# A nanobody against the phosphohistidine phosphatase SixA

The starting design was a nanobody (VHH) modelled against the bacterial phosphohistidine phosphatase SixA, which it met with both its CDR loops and its framework. Every structure and outcome described here was predicted, and none rests on a binding measurement.

Target sequence: MRELYLLRHAKSSWDDPALADHDRPLSGRGERAAPLMGRYMAEQGLFPDHVLVSPARRTRRTWKLLASELGQGYSEAEFHDDIYNASADRLLTLLRQVPDDVARVLLVGHNPGLEDLASSLADEDSDADAAARMREKYPTAALACFEVQEQWSALDHGTACLTRFVVPRALEMDAE

Starting nanobody sequence: EVQLVESGGGLVQAGGSLRLSCVASGITLGKKPVAWYRQPPGNERDWVATIDGVETYYADSVKGRFTVSRDNAKNTLYLQMNSLEPEDTATYYCWDLKDEIWGQGTLVTVSS

Modelled complex:
């Protein structure tokens, strides 16, 4: 059984309007949300074997903060220019190239391509509430988790089972 | 009251040209990253072009044929589409990356 985790970068800062988009840092809210999502993944046993990250500052920082909560020195993400502002089709092409012996993939990317990919992948056996929430809004730092039944090269529309859709606001409310 | 409104779509013969406009109200486009996407009938949204400051980026399928630009005085994003092909048929949307706002779209139909 293969698993795919689709993480949207945490909230970015627009405080410096002169910065190019690729260089925008996380906001304070984003700096808090990323490790919160990492703690959730660790608590639920969601440990990726293969990590694909957009090279944008916000996605790299999201990964760094999240990885610090996973333990084990997750410093070896693959950075792919193709993920930066990619369409769903570009992301799918990248995922199909993952070696078949990889069990758990995390991709850290951007909307609208990420949300479009997630909606396209979800099959009829997906958790109905998770799928409905995901299609309503895919906010920053949200995590979609899929079970992938076939090899990565066969990943396509409707070939993955969405099992979870988790947003940082829901975890903040639970964390008292 | 924040809106993006696309216009300029229509029916055109293959090889023809169209210029799409996206007028923003309630926000200032400025130098912010703004993009054009398109959705062919029955298909997923495809990225077309992005303008970020003065830099422009294009999908391989439209390079050399499409040009994105903006006019900050008019708070308007443009997409000049030349050498149109039937596969360019889609509803075209502008998208503000910062505020994550879509317009309503403008339909482009390219007949053979």
């Amino acid at each position: 059984m293969r698993e795919l985790y689709l993480l949207r970068h945490a909230k970015s800062s627009w405080d410096d309007p002169a910065l190019a988009d690729h260089d925008r840092p996380l906001s304070g809210r984003g700096e808090r949300a990323a490790p919160l999502m990492g703690r959730y993944m660790a608590e639920q046993g969601l440990f990726p074997d293969h990590v694909l990250v957009s090279p944008a500052r916000r996605t790299r920082r999201t990964w760094k903060l999240l990885a610090s909560e996973l333990g084990q020195g997750y410093s070896e993400a693959e950075f792919h220019d193709d993920i930066y502002n990619a369409s769903a089709d570009r992301l799918l092409t990248l995922l199909r190239q993952v070696p078949d012996d990889v069990a758990r993939v995390l991709l850290v990317g951007h909307n609208p391509g990420l949300e479009d990919l997630a909606s396209s992948l979800a099959d009829e056996d997906s958790d109905a509430d998770a799928a409905a929430r995901m299609r309503e809004k895919y906010p920053t730092a949200a995590l979609a988790c899929f079970e992938v039944q076939e090899q990565w090269s066969a990943l396509d529309h409707g070939t993955a089972c969405l099992t979870r859709f988790v947003v940082p606001r829901a975890l903040e409310m639970d964390a008292e | 009251e924040v809106q993006l409104v696309e216009s300029g779509g229509g029916l055109v013969q293959a090889g023809g040209s169209l210029r799409l406009s996206c007028v923003a109200s309630g926000i200032t486009l400025g130098k912010k990253p703004v993009a054009w996407y398109r959705q062919p009938p029955g298909n997923e949204r495809d990225w077309v072009a992005t303008i970020d400051g003065v830099e422009t980026y294009y999908a391989d399928s439209v390079k050399g044929r499409f040009t994105v630009s903006r006019d900050n005085a008019k708070n308007t994003l443009y997409l000049q589409m030349n050498s149109l092909e039937p596969e360019d048929t889609a509803t075209y949307y502008c998208w503000d990356l910062k505020d994550e706002i879509w317009g309503q779209g403008t339909l482009v139909t390219v007949s053979s």

Residues are numbered sequentially along each chain, not by an antibody scheme. On one side of the interface, binder P33 in CDR1 rested against target W14 and D21. Binder K98 in CDR3 also lay against that tryptophan, and binder D52 in CDR2 formed a hydrogen bond with the backbone of target D21.

Elsewhere, the binder's aromatic Y37, W95 and W102 gathered around target P112. Binder R45 formed salt bridges with target E115 and D116, binder E100 paired with target R8, and binder E44 was hydrogen bonded to target S120. Each trial was made from, and compared with, the best design up to that point, called the parent sequence.

## CDR2 and the residues around target W14

Trial 1 made the CDR2 substitution E55Q, which ranked higher than the starting design. Neither the glutamate nor the glutamine kept a stable contact with the target, so the contacts did not explain the gain. Removing a negative charge may have suited a site rich in acidic residues. Q55 was carried forward.

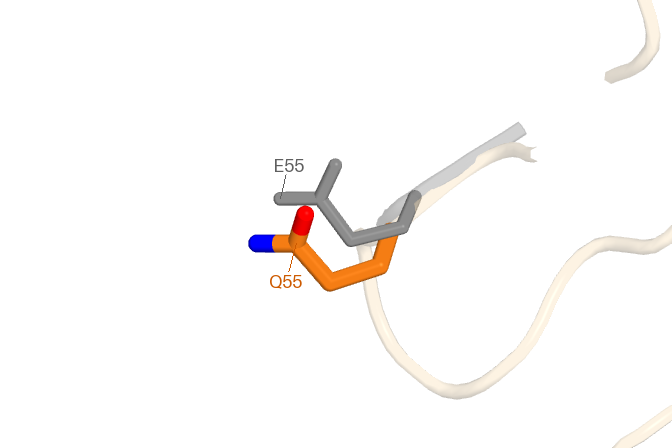
The E55Q site, with no target residue near enough to draw; close-ups show the old side chain in gray, the new one in orange and any target residues in blue. Each close-up shows one of several predicted models, with close polar atoms joined by dashes; only those that persist from model to model count as bonds in the text.

Trial 2 combined P33E and K98G and gave a large predicted loss. Both original residues had rested on target W14, and the variant could no longer be placed reliably. Glycine removed a side chain from the tryptophan ring, while glutamate would have brought a negative charge near target D21. Either could have been responsible.

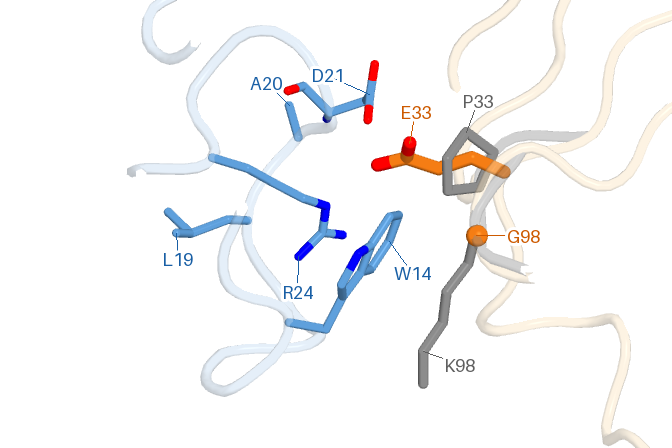
P33E and K98G laid onto the parent's pose, with target W14, L19, A20, D21 and R24.

In trial 3, L97D in CDR3 ranked far lower. The leucine had only grazed target W14 and D21, yet with aspartate the calculation found no dependable binding mode. A short, charged side chain probably fitted poorly between an aromatic ring and another carboxylate.

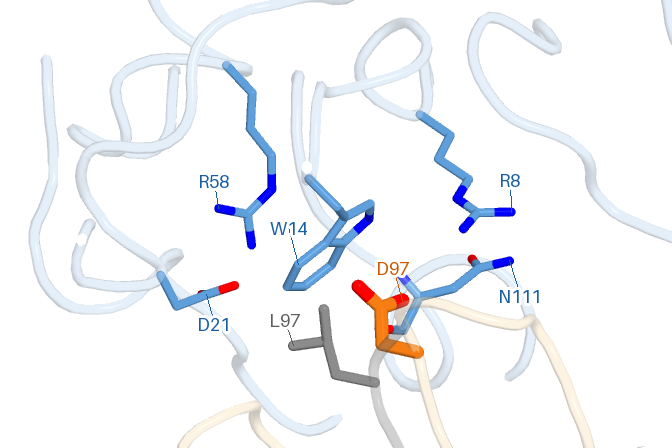
L97D with target R8, W14, D21, R58 and N111.

The CDR2 substitution T50S, in trial 4, was disfavored by the calculation. Threonine had made light contact with target N85, whereas serine had no lasting partner. Serine keeps the hydroxyl but lacks the methyl group, which may have helped to fill space or steady the local backbone.

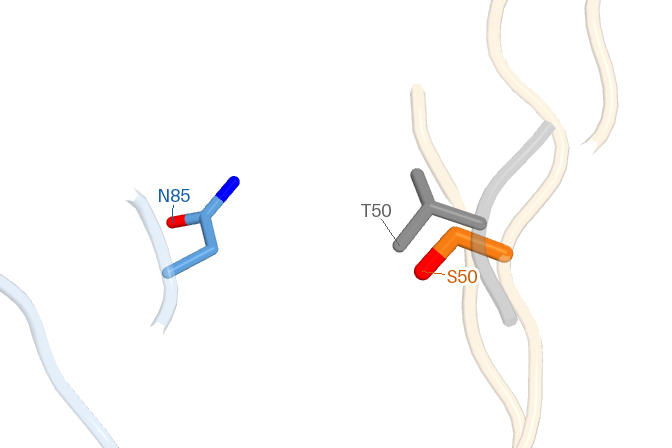
T50S beside target N85.

Trial 5 tested K98F, which came out far behind in the prediction. The lysine had lain against target W14, and the variant had no trustworthy pose from which to read new contacts. Lysine can lay its flexible chain along an indole ring while its charge stays solvated, an arrangement that a rigid phenyl group may have been unable to copy.

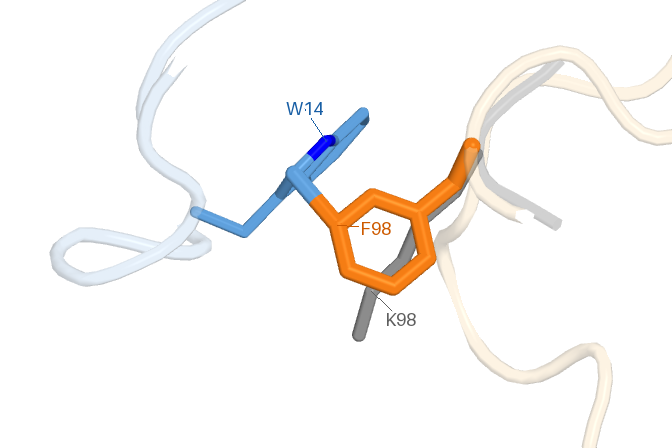
K98F beside target W14.

## CDR2 facing target Y84 and A20

Trial 6 introduced Y57L and produced a large predicted gain. The tyrosine had made no persistent contact, but the leucine settled against target Y84. Binder V54 also gained a contact with target A20. The smaller side chain plausibly let CDR2 sit closer to the target, which would account for a new contact away from the substituted position. The parent sequence now carried E55Q and Y57L.

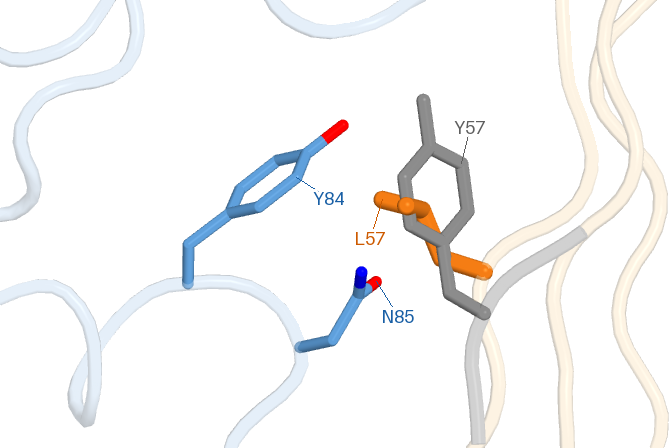
Y57L with target Y84 and N85.

With V54L, trial 7 ranked far below this new parent. The valine's contact with target A20 disappeared, and the leucine found no stable replacement. Although both residues are hydrophobic, valine is shorter and branches next to the backbone. That shape may have been what fitted against the small alanine.

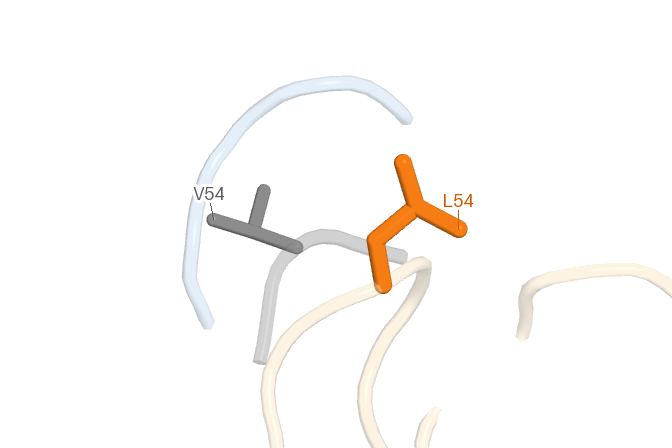
V54L, with the parent binder laid onto the variant's pose and no target residue near enough to draw.

Trial 8 paired D52Y with L57W and was strongly disfavored. In the parent, binder D52 had nestled against target A20 and D21 and bonded to the latter's backbone, while binder L57 met target Y84. The variant's placement was uncertain. Two large aromatic residues may have crowded a closely fitted loop, though their separate effects were unresolved.

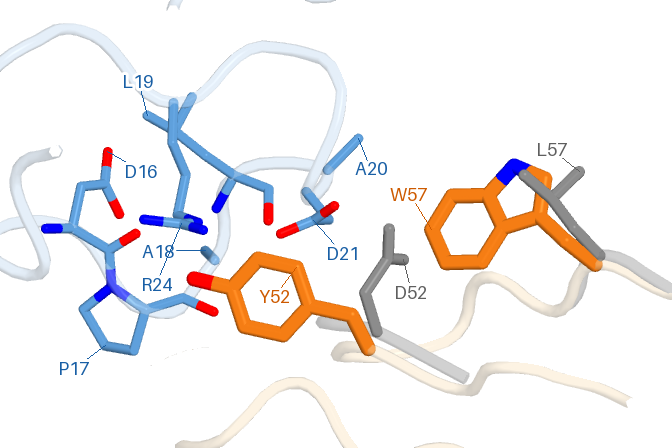
D52Y and L57W laid onto the parent's pose, with target D16 through D21 and R24.

## CDR3 position 97 beside target W14 and D21

In trial 9, L97M ranked about level with the parent sequence. Methionine made fuller contact with target W14 and D21, which leucine had only brushed. The added contact brought no clear advantage, perhaps because ordering a more flexible side chain has its own cost. The parent kept L97.

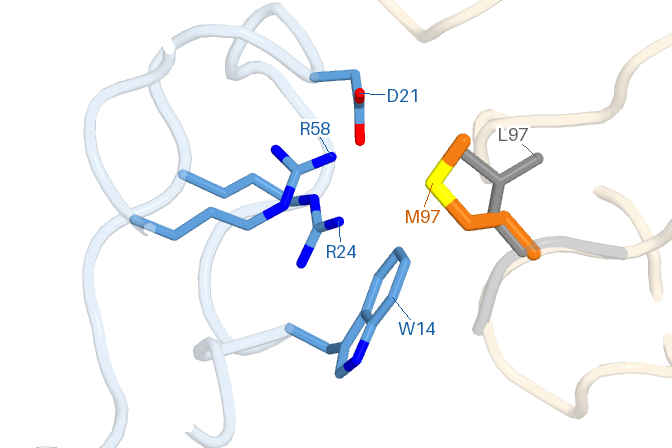
L97M with target W14, D21, R24 and R58.

Trial 10 made L97F, and the result was a large predicted loss. The phenylalanine skimmed target W14, N85, N111 and P112 without settling against any of them, and the light contact with target D21 was gone. Taken with the aspartate and methionine variants, this suggested that the position suited an uncharged, aliphatic side chain, and that hydrophobicity alone was insufficient.

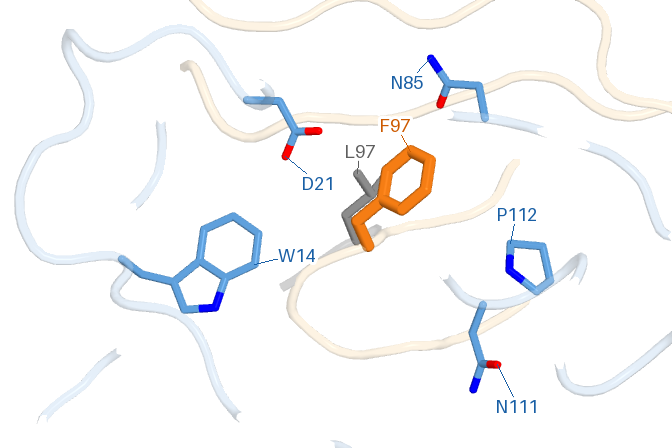
L97F with target W14, D21, N85, N111 and P112.

## CDR2 along the target's P17 to D21 segment

T50S and G53L together, in trial 11, came out behind in the prediction. Binder S50 kept a faint contact with target N85. Binder G53 had lightly touched target P17, A18 and L19, whereas the leucine leaned on P17 alone. Binder L97 gained firmer contact with target W14, but binder D52 lost its packing against target D21. Since T50S had already ranked lower in an earlier parent, the loss could not be assigned to G53L.

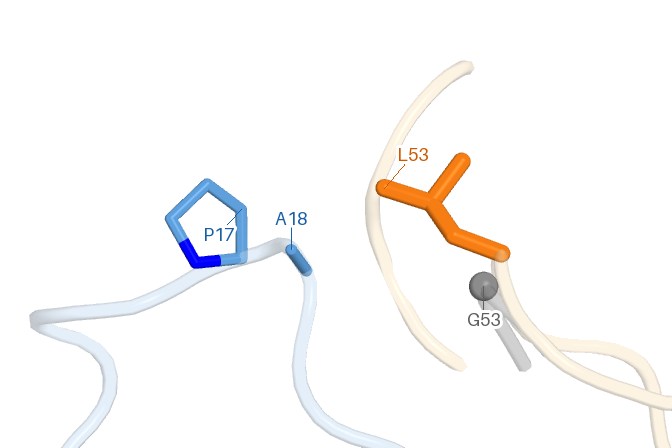
G53L with target P17 and A18.

Trial 12 combined G53S with L97M and was favored by the calculation. Where glycine had only brushed the target loop, serine formed hydrogen bonds with the backbone of target P17, A18 and L19 and sat against A18. The methionine again lay on target W14 and D21.

L97M alone had made no clear difference to the same parent, so the gain most likely came from G53S, although the two may have cooperated. A small polar residue is well suited to an exposed stretch of backbone, because it can approach the peptide groups without pushing its neighbors away. Both substitutions joined the parent sequence.

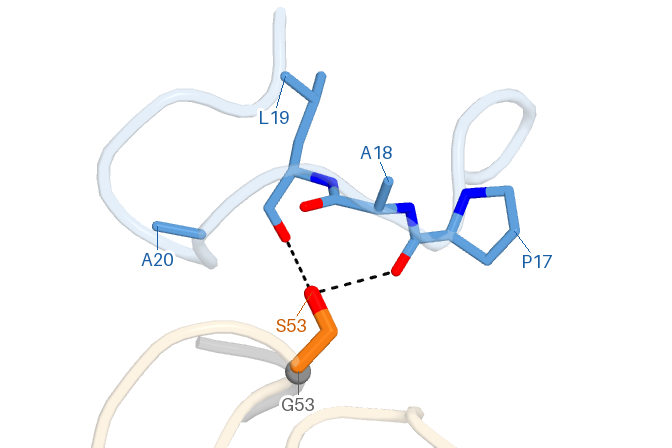
G53S with target P17, A18, L19 and A20.

Trial 13, D52E with K98M, ranked lower. Both new residues kept their predecessors' contacts, glutamate with target A20 and D21 and methionine with target W14. Binder E44 and V54 also gained contacts with target A88 and A18, respectively. However, binder S53 lost its hydrogen bonds to target A18 and L19, and binder P33 came away from target D21. The longer glutamate may have shifted CDR2 out of register, but a contribution from K98M could not be excluded.

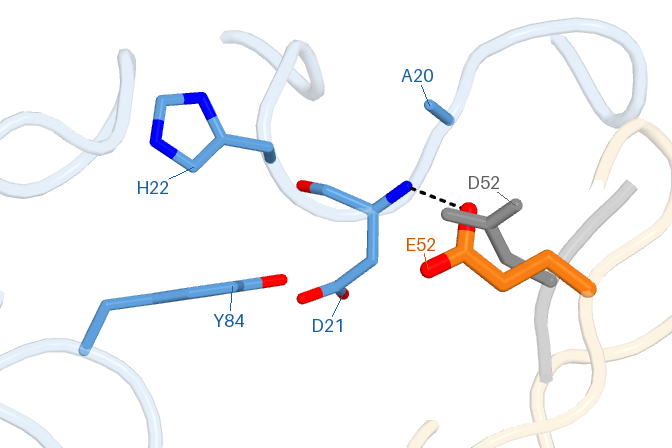
D52E with target A20, D21, H22 and Y84.

In trial 14, S53L and K98F gave a large predicted loss. Leucine exchanged the serine's backbone hydrogen bonds for a contact with target P17, and binder D52 lost its packing on target D21, as in trial 11. The phenylalanine did rest on target W14 this time. Binder V54 reached target L19, while binder E44 came close to the like charge of target D89. The lost hydrogen bonds and the earlier K98F result made both substitutions plausible contributors.

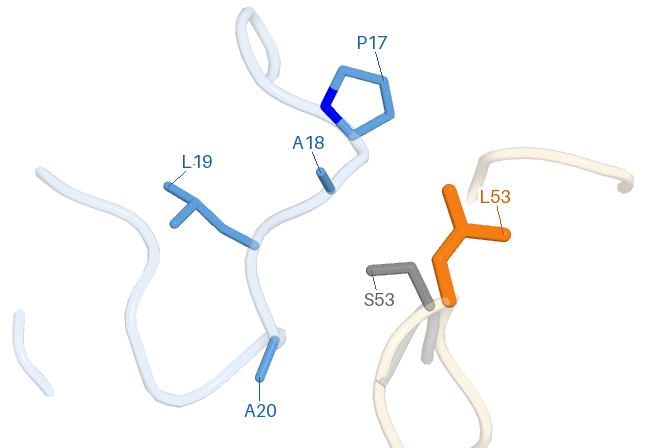
S53L with target P17, A18, L19 and A20.

## The CDR loops around target D21

Trial 15 joined P33E to D52G and ranked far lower, with no reliable model of the complex. Binder P33 had touched target W14 and D21, and binder D52 had engaged target A20 and D21. The pair therefore removed a hydrogen-bonding side chain and would have added negative charge beside an acidic residue. P33E had again been part of a large loss, but it had not been tested alone.

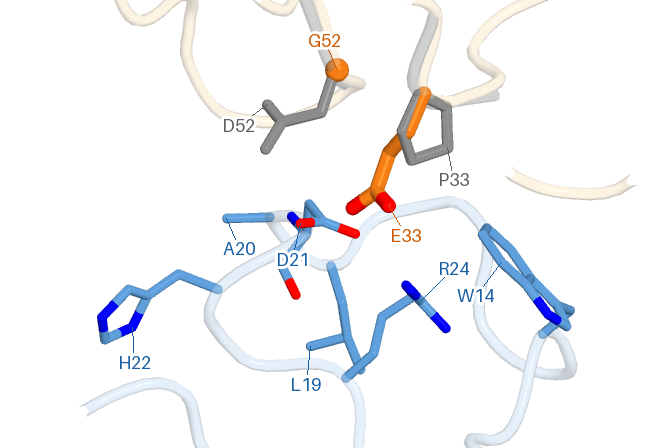
P33E and D52G laid onto the parent's pose, with target W14, L19, A20, D21, H22 and R24.

The CDR1 substitutions K31Y and P33L, in trial 16, were disfavored. Binder position 31 had no consistent target contact before or after. Leucine at 33 kept the contact with target W14 but lost the one with target D21, and binder E44 gained a contact with target A88. Proline's compact ring may have fitted better or held the loop in shape, though an indirect effect of K31Y remained possible.

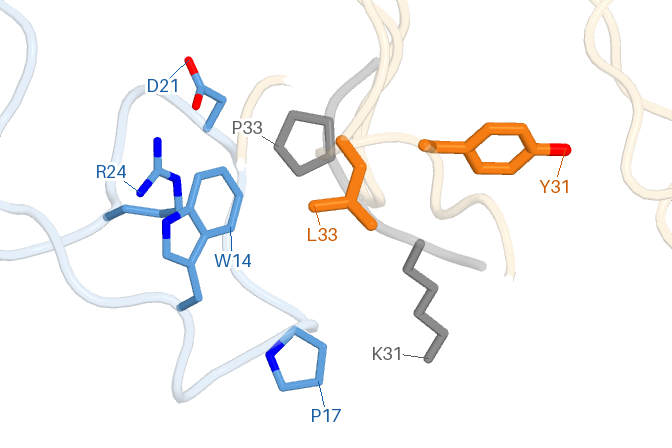
P33L and K31Y with target W14, P17, D21 and R24.

Trial 17 tested M97D, which came out behind the parent sequence. The aspartate formed a salt bridge with target R24, but it also sat near the negative charge of target D21 and gave up methionine's packing on target W14 and D21. The salt bridge apparently did not repay those costs. The direction agreed with trial 3, although here the loss was smaller and a pose was retained.

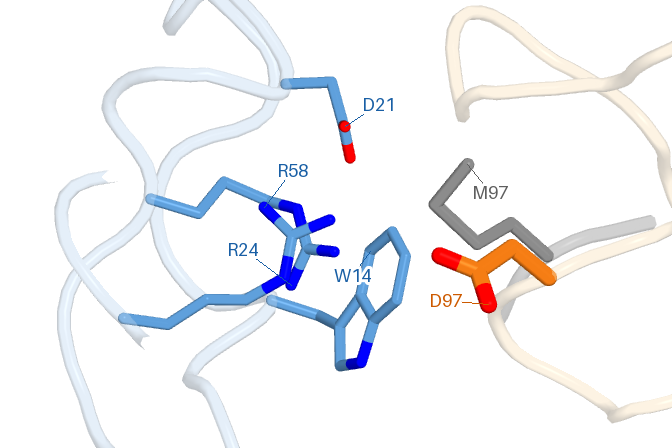
M97D with target W14, D21, R24 and R58.

## The whole interface

The best design was the one from trial 12, which carried G53S, E55Q, Y57L and L97M and ranked far higher than the starting design. Its interface was predicted with confidence.

Final nanobody sequence: EVQLVESGGGLVQAGGSLRLSCVASGITLGKKPVAWYRQPPGNERDWVATIDSVQTLYADSVKGRFTVSRDNAKNTLYLQMNSLEPEDTATYYCWDMKDEIWGQGTLVTVSS

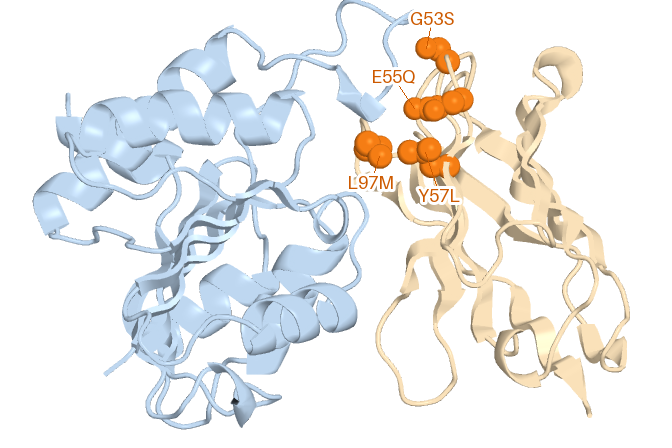
The final complex, with the target in pale blue, the binder in pale orange and the side chains that differ from the start as orange spheres.

Against this target, the predictions favored a CDR2 of compact side chains fitted closely to the segment from target P17 to D21. That meant aspartate at binder position 52 and serine at 53 for hydrogen bonds to the target backbone, valine at 54 against target A20, and leucine at 57 against target Y84. Threonine was preferred to serine at binder position 50, and glutamine to glutamate at 55, the latter without a direct contact to explain it.

Around target W14, the favored binder residues were proline at 33, leucine or methionine at 97, and lysine at 98. The modelled interface also included binder Y37, W95 and W102 around target P112 and binder W47 against target N85, with salt bridges from binder R45 to target E115 and D116 and from binder E100 to target R8. These aromatic and charged positions were never varied, so their preferences remained untested.

The predictions argued against larger side chains at binder positions 52 to 54, aromatic rings at 57, 97 and 98, and acidic residues at 97 and probably 33, although the evidence against the changes at 33, 52 and 53 came only from paired substitutions. Overall, they favored close fit and hydrogen bonds to the target's backbone over added bulk.